The target was alpha-tubulin N-acetyltransferase 1 from Bos taurus.

Target sequence: MEFPFDVDALLPERITVLDQHLRPPARRPGTTTPARVDLQQQIMTIVDELGKASAKAQHLPAPITSASRMQSNRHVMYILKDTSARPAGKGAIVGFLKVGYKKLFVLDDREAHNEVEPLCILDFYIHESLQRHGHGRELFQHMLQKERVEPHQLAIDRPSQKLLKFLNKHYNLETTVPQVNNFVIFEGFFAHQHPPARKLPPKRAEGDIKPYSSSDRESGLPQGW

Starting minibinder sequence: SLRAALQRIFERAQREAEPRIDAGAVRRLEADYRFRLRPGGPVYTLTVTYDASDDTWTNRLRQ

Predicted complex (target, then binder):
Amino acid sequence: MEFPFDVDALLPERITVLDQHLRPPARRPGTTTPARVDLQQQIMTIVDELGKASAKAQHLPAPITSASRMQSNRHVMYILKDTSARPAGKGAIVGFLKVGYKKLFVLDDREAHNEVEPLCILDFYIHESLQRHGHGRELFQHMLQKERVEPHQLAIDRPSQKLLKFLNKHYNLETTVPQVNNFVIFEGFFAHQHPPARKLPPKRAEGDIKPYSSSDRESGLPQGW
Amino acid sequence: SLRAALQRIFERAQREAEPRIDAGAVRRLEADYRFRLRPGGPVYTLTVTYDASDDTWTNRLRQ
């Protein structure tokens, strides 16, 4: 994915980590910032365009990743840059992985609900033209190291069959007790403690939001990422 | 079984909420569903929650 601005100057590292503040990374030494460029607006443009591409690839009615959603949540977004030479010389983005902690009640093998707060995989996208280059594994491995979690400790929101196959191939993850929520957990999930949920949920619906469902995520993920 | 009952209620809750979610009327929905597995058995409450900020569905079972 290419942009009408210099991605290589904006994102100096191969993997950029963004949180709710969407702060532009520190620029490389010797790189000048153009005097009238809003670097945060360029970051927000990247996030929004990646979210649109992910939604299109998953056949979602609307993006679940956007700059505004990042700013209103405590999610972390890992963005992989293409470091190969490009004809335009402005660089390109390969894809992203978005994660966040979420309070869940999960069934164990005795059909008891357990209150846990695992790290959740919330959105994952690799550009179609850059598939089969190990980029998905590179992003995922970097995230695991940065978040200091093991693969079996994760919960995944409505994973596609392609994502489940990828996780089985690269991390030997196998699904376990079927959950009633839309999240999938794996063998070994209960072998480690998860942070307990600290807050009771509200009892009533509270507001208006654009309708969509992640159950439409199937077949949107690239092969081999 | 308990799992099957929970699955049916969760799917029902999602179907009932879809028009409100599609209309953009909600930021967060929460509803309680009370049920028994058999006559005279314990009453269960399944709280189903939709959070539109991250498009996630969760639930909590209580007895």

All structures and binding effects described here were computed predictions, not measurements.

The first mutant combined F to Q at position 10, D to A at position 32 and L to Y at position 46. F10, in the binder's helix, had packed against target V180, N181 and N182, while strand residues D32 and L46 had no stable target contacts. The combination was predicted to help binding and became the current lead. In a shifted pose, Q10 kept the V180 contact, Y46 and binder L6 met target F105, and binder T58 reached target L104. This hydrophobic packing may have helped, but no single substitution could be credited.

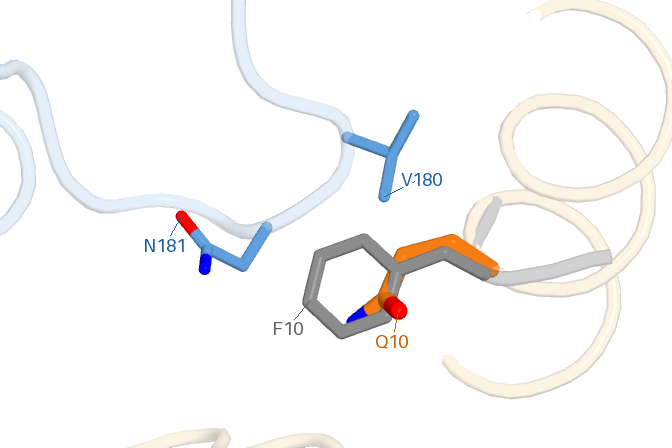
F to Q at position 10 near target V180 and N181, with the old binder overlaid on the new pose (old side chain gray, new orange, target residues blue). The close-ups each come from a single predicted structure, whose polar contacts are dashed; the discussion ignores those that don't recur across predictions.

The next mutant carried S to W at position 53, a loop residue that had hydrogen-bonded to target N73 through both backbone and side chain. With this substitution, predicted engagement was roughly preserved, and the current lead was kept. W53 lost those bonds but made a backbone bond to target R69 and lay against S72 and E206. The gains and losses plausibly canceled.

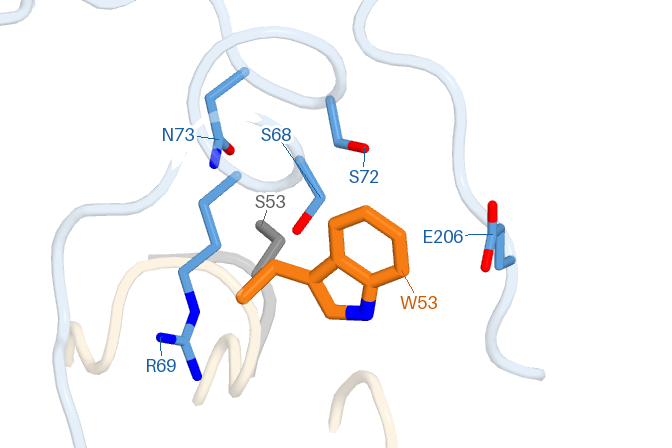
S to W at position 53, with target R69, S72, N73 and E206.

D to N at position 55 altered the start of the binder's third strand, where D55 had touched target I64 and formed a backbone hydrogen bond and a salt bridge with R158. The computed verdict was slightly improved binding, and the substitution was carried forward. N55 retained everything except the salt bridge, and the backbone of binder S53 bonded to target R69. A negative charge therefore seemed unnecessary here.

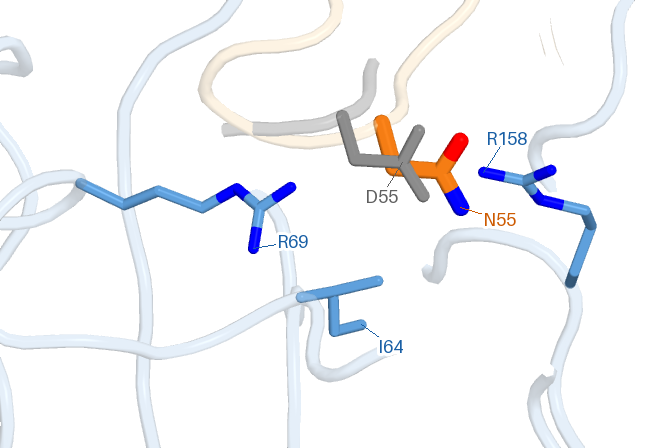
D to N at position 55, with target I64, R69 and R158.

Another mutant changed the first strand with R to V at position 28, A to L at position 32 and Y to H at position 33. R28 had grazed target E206 and K210, A32 had no lasting contact, and Y33 had rested on target W225. The mutant was predicted to bind about as well as the current lead and was not adopted. V28 packed against target R204 and I209, the backbones of V28 and L32 paired with target K210 and Y212, and H33 contacted target S215 and W225. Together, these additions along the target's C-terminal stretch appeared to offer little.

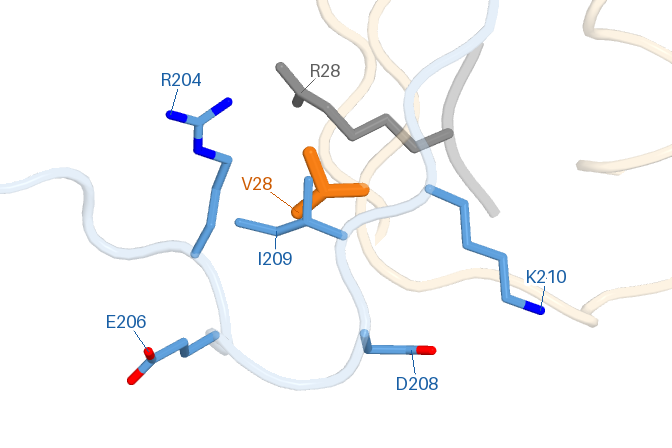
R to V at position 28, with target R204, E206, I209 and K210.

A to Q at position 32 changed the same noncontacting alanine on its own. In the prediction it seemed not to matter for binding, so A32 stayed. Q32 paired with the backbone of target Y212, as L32 had. Such a bond needs no particular side chain, and it brought no evident benefit in either mutant.

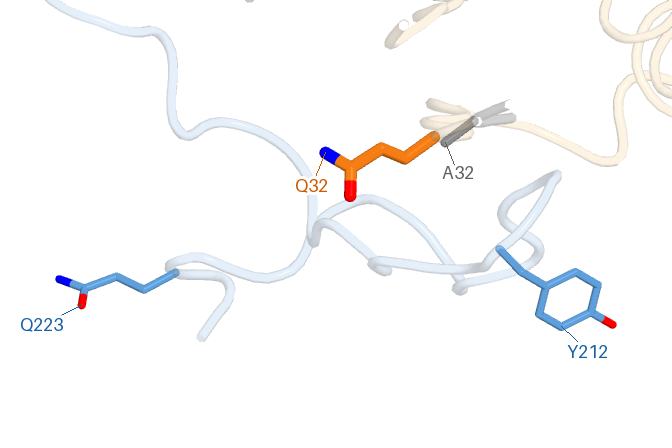
A to Q at position 32, with target Y212 and Q223.

N to V at position 59 replaced a third-strand residue that had packed against target F105 and N181. Its backbone and side chain had both hydrogen-bonded to the F105 backbone, and its side chain also to N181. With valine, modelled engagement was severely impaired, and the mutant was discarded. V59 kept only the N181 packing, while binder L6 lost target F105 and binder Q10 lost V180. Valine has no amide to donate or accept hydrogen bonds, which probably undid an anchor for the strand.

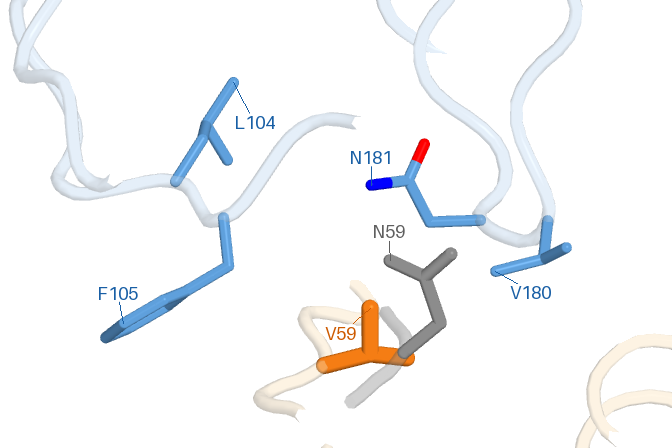
N to V at position 59, with target L104, F105, V180 and N181.

R to S at position 20, Y to I at position 46 and D to E at position 54 were tested together. Helix residue R20 had no consistent partner, Y46 had lightly brushed target F105 and V180, and loop residue D54 had a hydrogen bond to target H75 and a salt bridge to K102. The verdict was greatly reduced predicted binding, and none was retained. S20 and I46 made no stable contacts, while E54 kept the salt bridge but lost the H75 bond. The longer acid or the missing aromatic ring could have contributed, but the three effects were not separable.

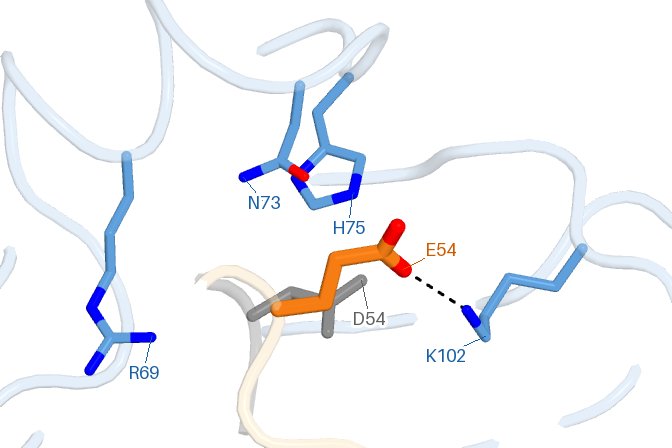
D to E at position 54, with target R69, N73, H75 and K102.

L to V at position 29 shortened a first-strand side chain with no persistent target contact. This mutant was predicted to bind better than the current lead and replaced it. The pose moved, but V29 also lacked a partner, so the contacts did not explain the gain. Valine's general preference for strands was one possible reason.

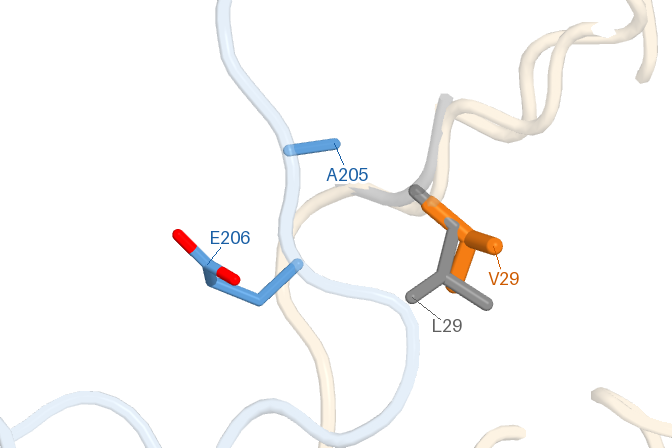
L to V at position 29 near target A205 and E206, with the old binder overlaid on the new pose.

V to W at position 26 enlarged a loop residue that had not reliably touched the target. It seemed to hurt modelled binding and was dropped. W26 lay against target K210 and Y212, but binder N59 lost its backbone pairing with target F105, and binder S53 lost its side-chain bond to N73. Accommodating the large ring may have drawn the binder away from more useful contacts.

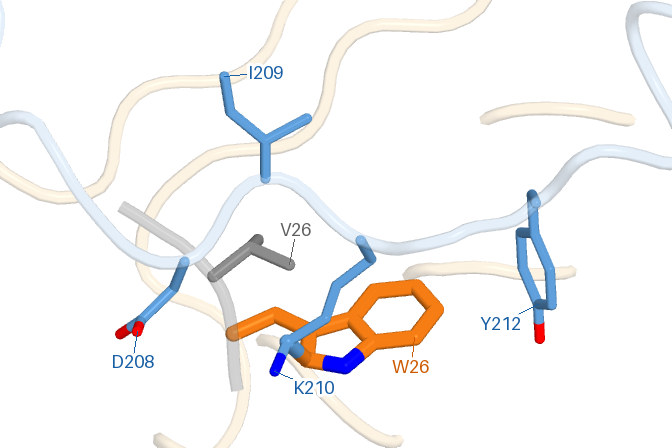
V to W at position 26, with target D208, I209, K210 and Y212.

The next mutant combined R to N at position 3, D to N at position 51 and R to I at position 60. Helix residue R3 had packed against target L107, E111 and P178, forming a salt bridge with E111 and a hydrogen bond to the P178 backbone. In the strands, D51 had no stable contact and R60 only marginal ones with target F105 and E115. Engagement was expected to be greatly impaired, and the current lead stood. The mutant could not be placed reliably on the target. Loss of the long, charged R3 was a plausible cause, although it was not tested alone.

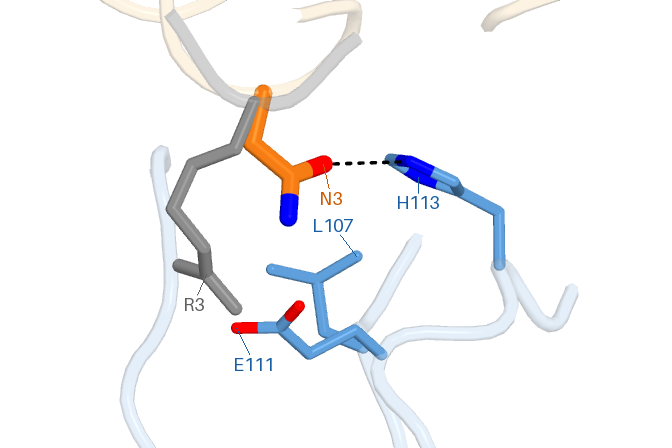
R to N at position 3 near target L107, E111 and H113, with the old binder overlaid on the new pose.

A to E at position 52 added charge to a loop residue whose backbone had bonded to target R69. The computed verdict was reduced binding, so alanine was kept. E52 preserved that bond and added a salt bridge to R69, but binder S53, D54 and T58 lost contacts with target N73, H75 and K102, respectively. The new ion pair apparently did not make up for the disturbance nearby.

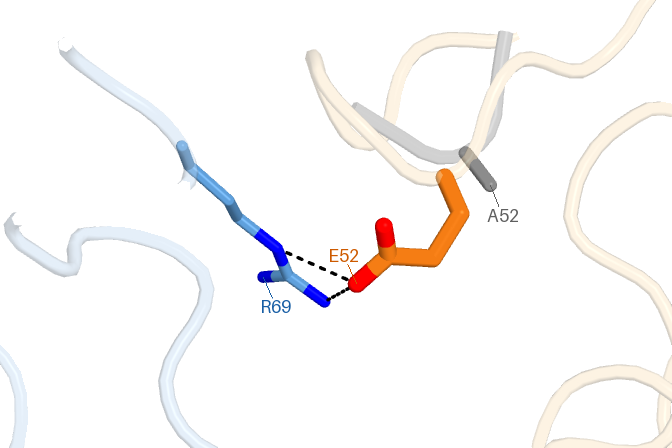
A to E at position 52, with target R69.

S to E at position 53 replaced a serine that now bonded to target R69 and N73 through its backbone and to N73 through its hydroxyl. The mutant was predicted to bind worse than the current lead and was set aside. E53 kept the backbone bonds and switched its side-chain bond to target S72, while neighboring binder residues lost packing on H75 and K102. Because tryptophan had been tolerated in an earlier lead, this disruption or the added charge seemed a likelier cause than loss of the hydroxyl alone.

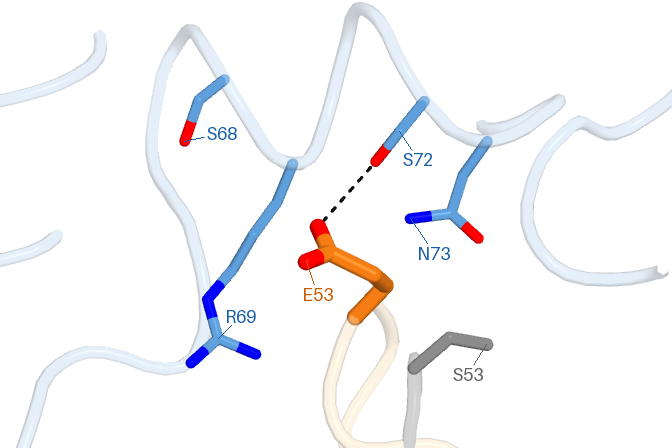
S to E at position 53, with target S68, R69, S72 and N73.

L to Y at position 6 changed a helix residue that had sat against target F105 and V180. The substitution appeared to hurt predicted binding and was not kept. Y6 touched target H113 and V180 but left F105, and binder R3 lost its bond to target P178. The larger, more polar ring probably fitted this hydrophobic patch less well.

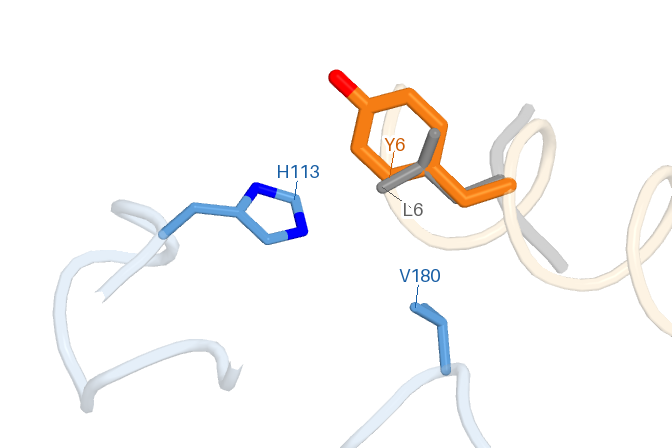
L to Y at position 6 near target H113 and V180, with the old binder overlaid on the new pose.

T to S at position 49 removed a methyl group from a second-strand residue without a regular target partner. Engagement was predicted to be impaired, and threonine remained. S49 made no stable contact either, though binder N59 lost its packing on target N181 as the pose moved. The effect was presumably indirect, perhaps reflecting serine's weaker preference for strands.

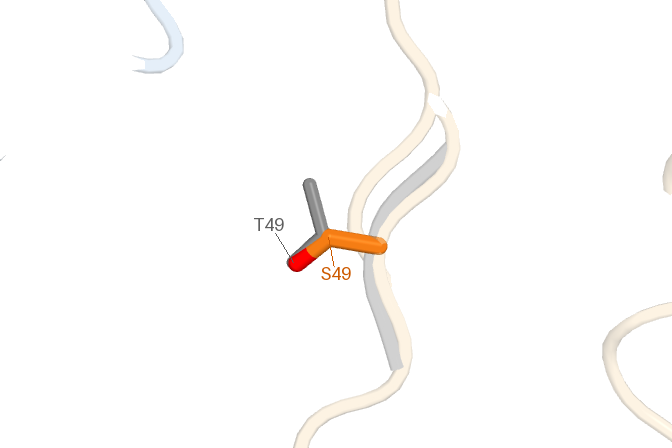
T to S at position 49, with the old binder overlaid on the new pose and no target residue close enough to show.

The best design thus carried Q10, V29, A32, Y46 and N55. It was predicted to bind far better than the starting design, with moderate confidence in its interface.

Final sequence: SLRAALQRIQERAQREAEPRIDAGAVRRVEAAYRFRLRPGGPVYTYTVTYDASDNTWTNRLRQ

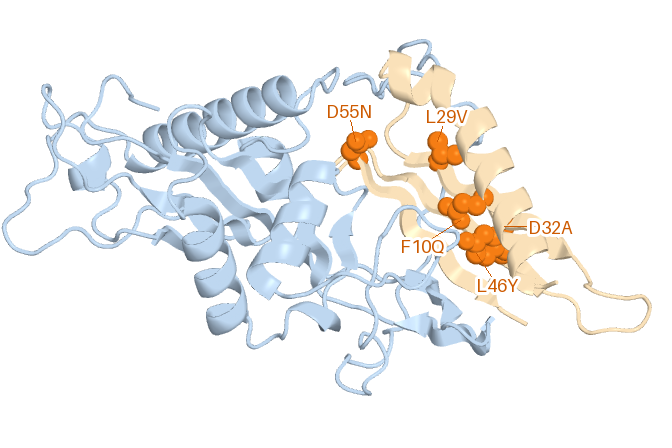
The final complex, with the target pale blue, the binder pale orange and side chains that differ from the start as orange spheres.

Overall, the predictions favored a binder that engaged this target through its helix, its third strand and the preceding loop. The clearest requirement was N59, whose amide bonded to target F105 and N181. In the helix, they favored leucine over tyrosine at position 6, against target F105 and V180. R3, reaching target E111 and P178, and Q10, on target V180, also belonged to the favored design, as did second-strand Y46, but each was changed only in combination.

Around the loop, the preferred arrangement had a small A52 and an uncharged residue at position 53 beside target R69 and N73, an acidic D54 at target H75 and K102, a neutral N55 at target I64 and R158, and T56 and T58 against target K102. Away from the interface, beta-branched residues were favored at positions 29 and 49. The predictions argued against valine at position 59, glutamate at position 52 or 53 and tryptophan at position 26, and gave no reason to pursue extra contacts with the target's C-terminal stretch.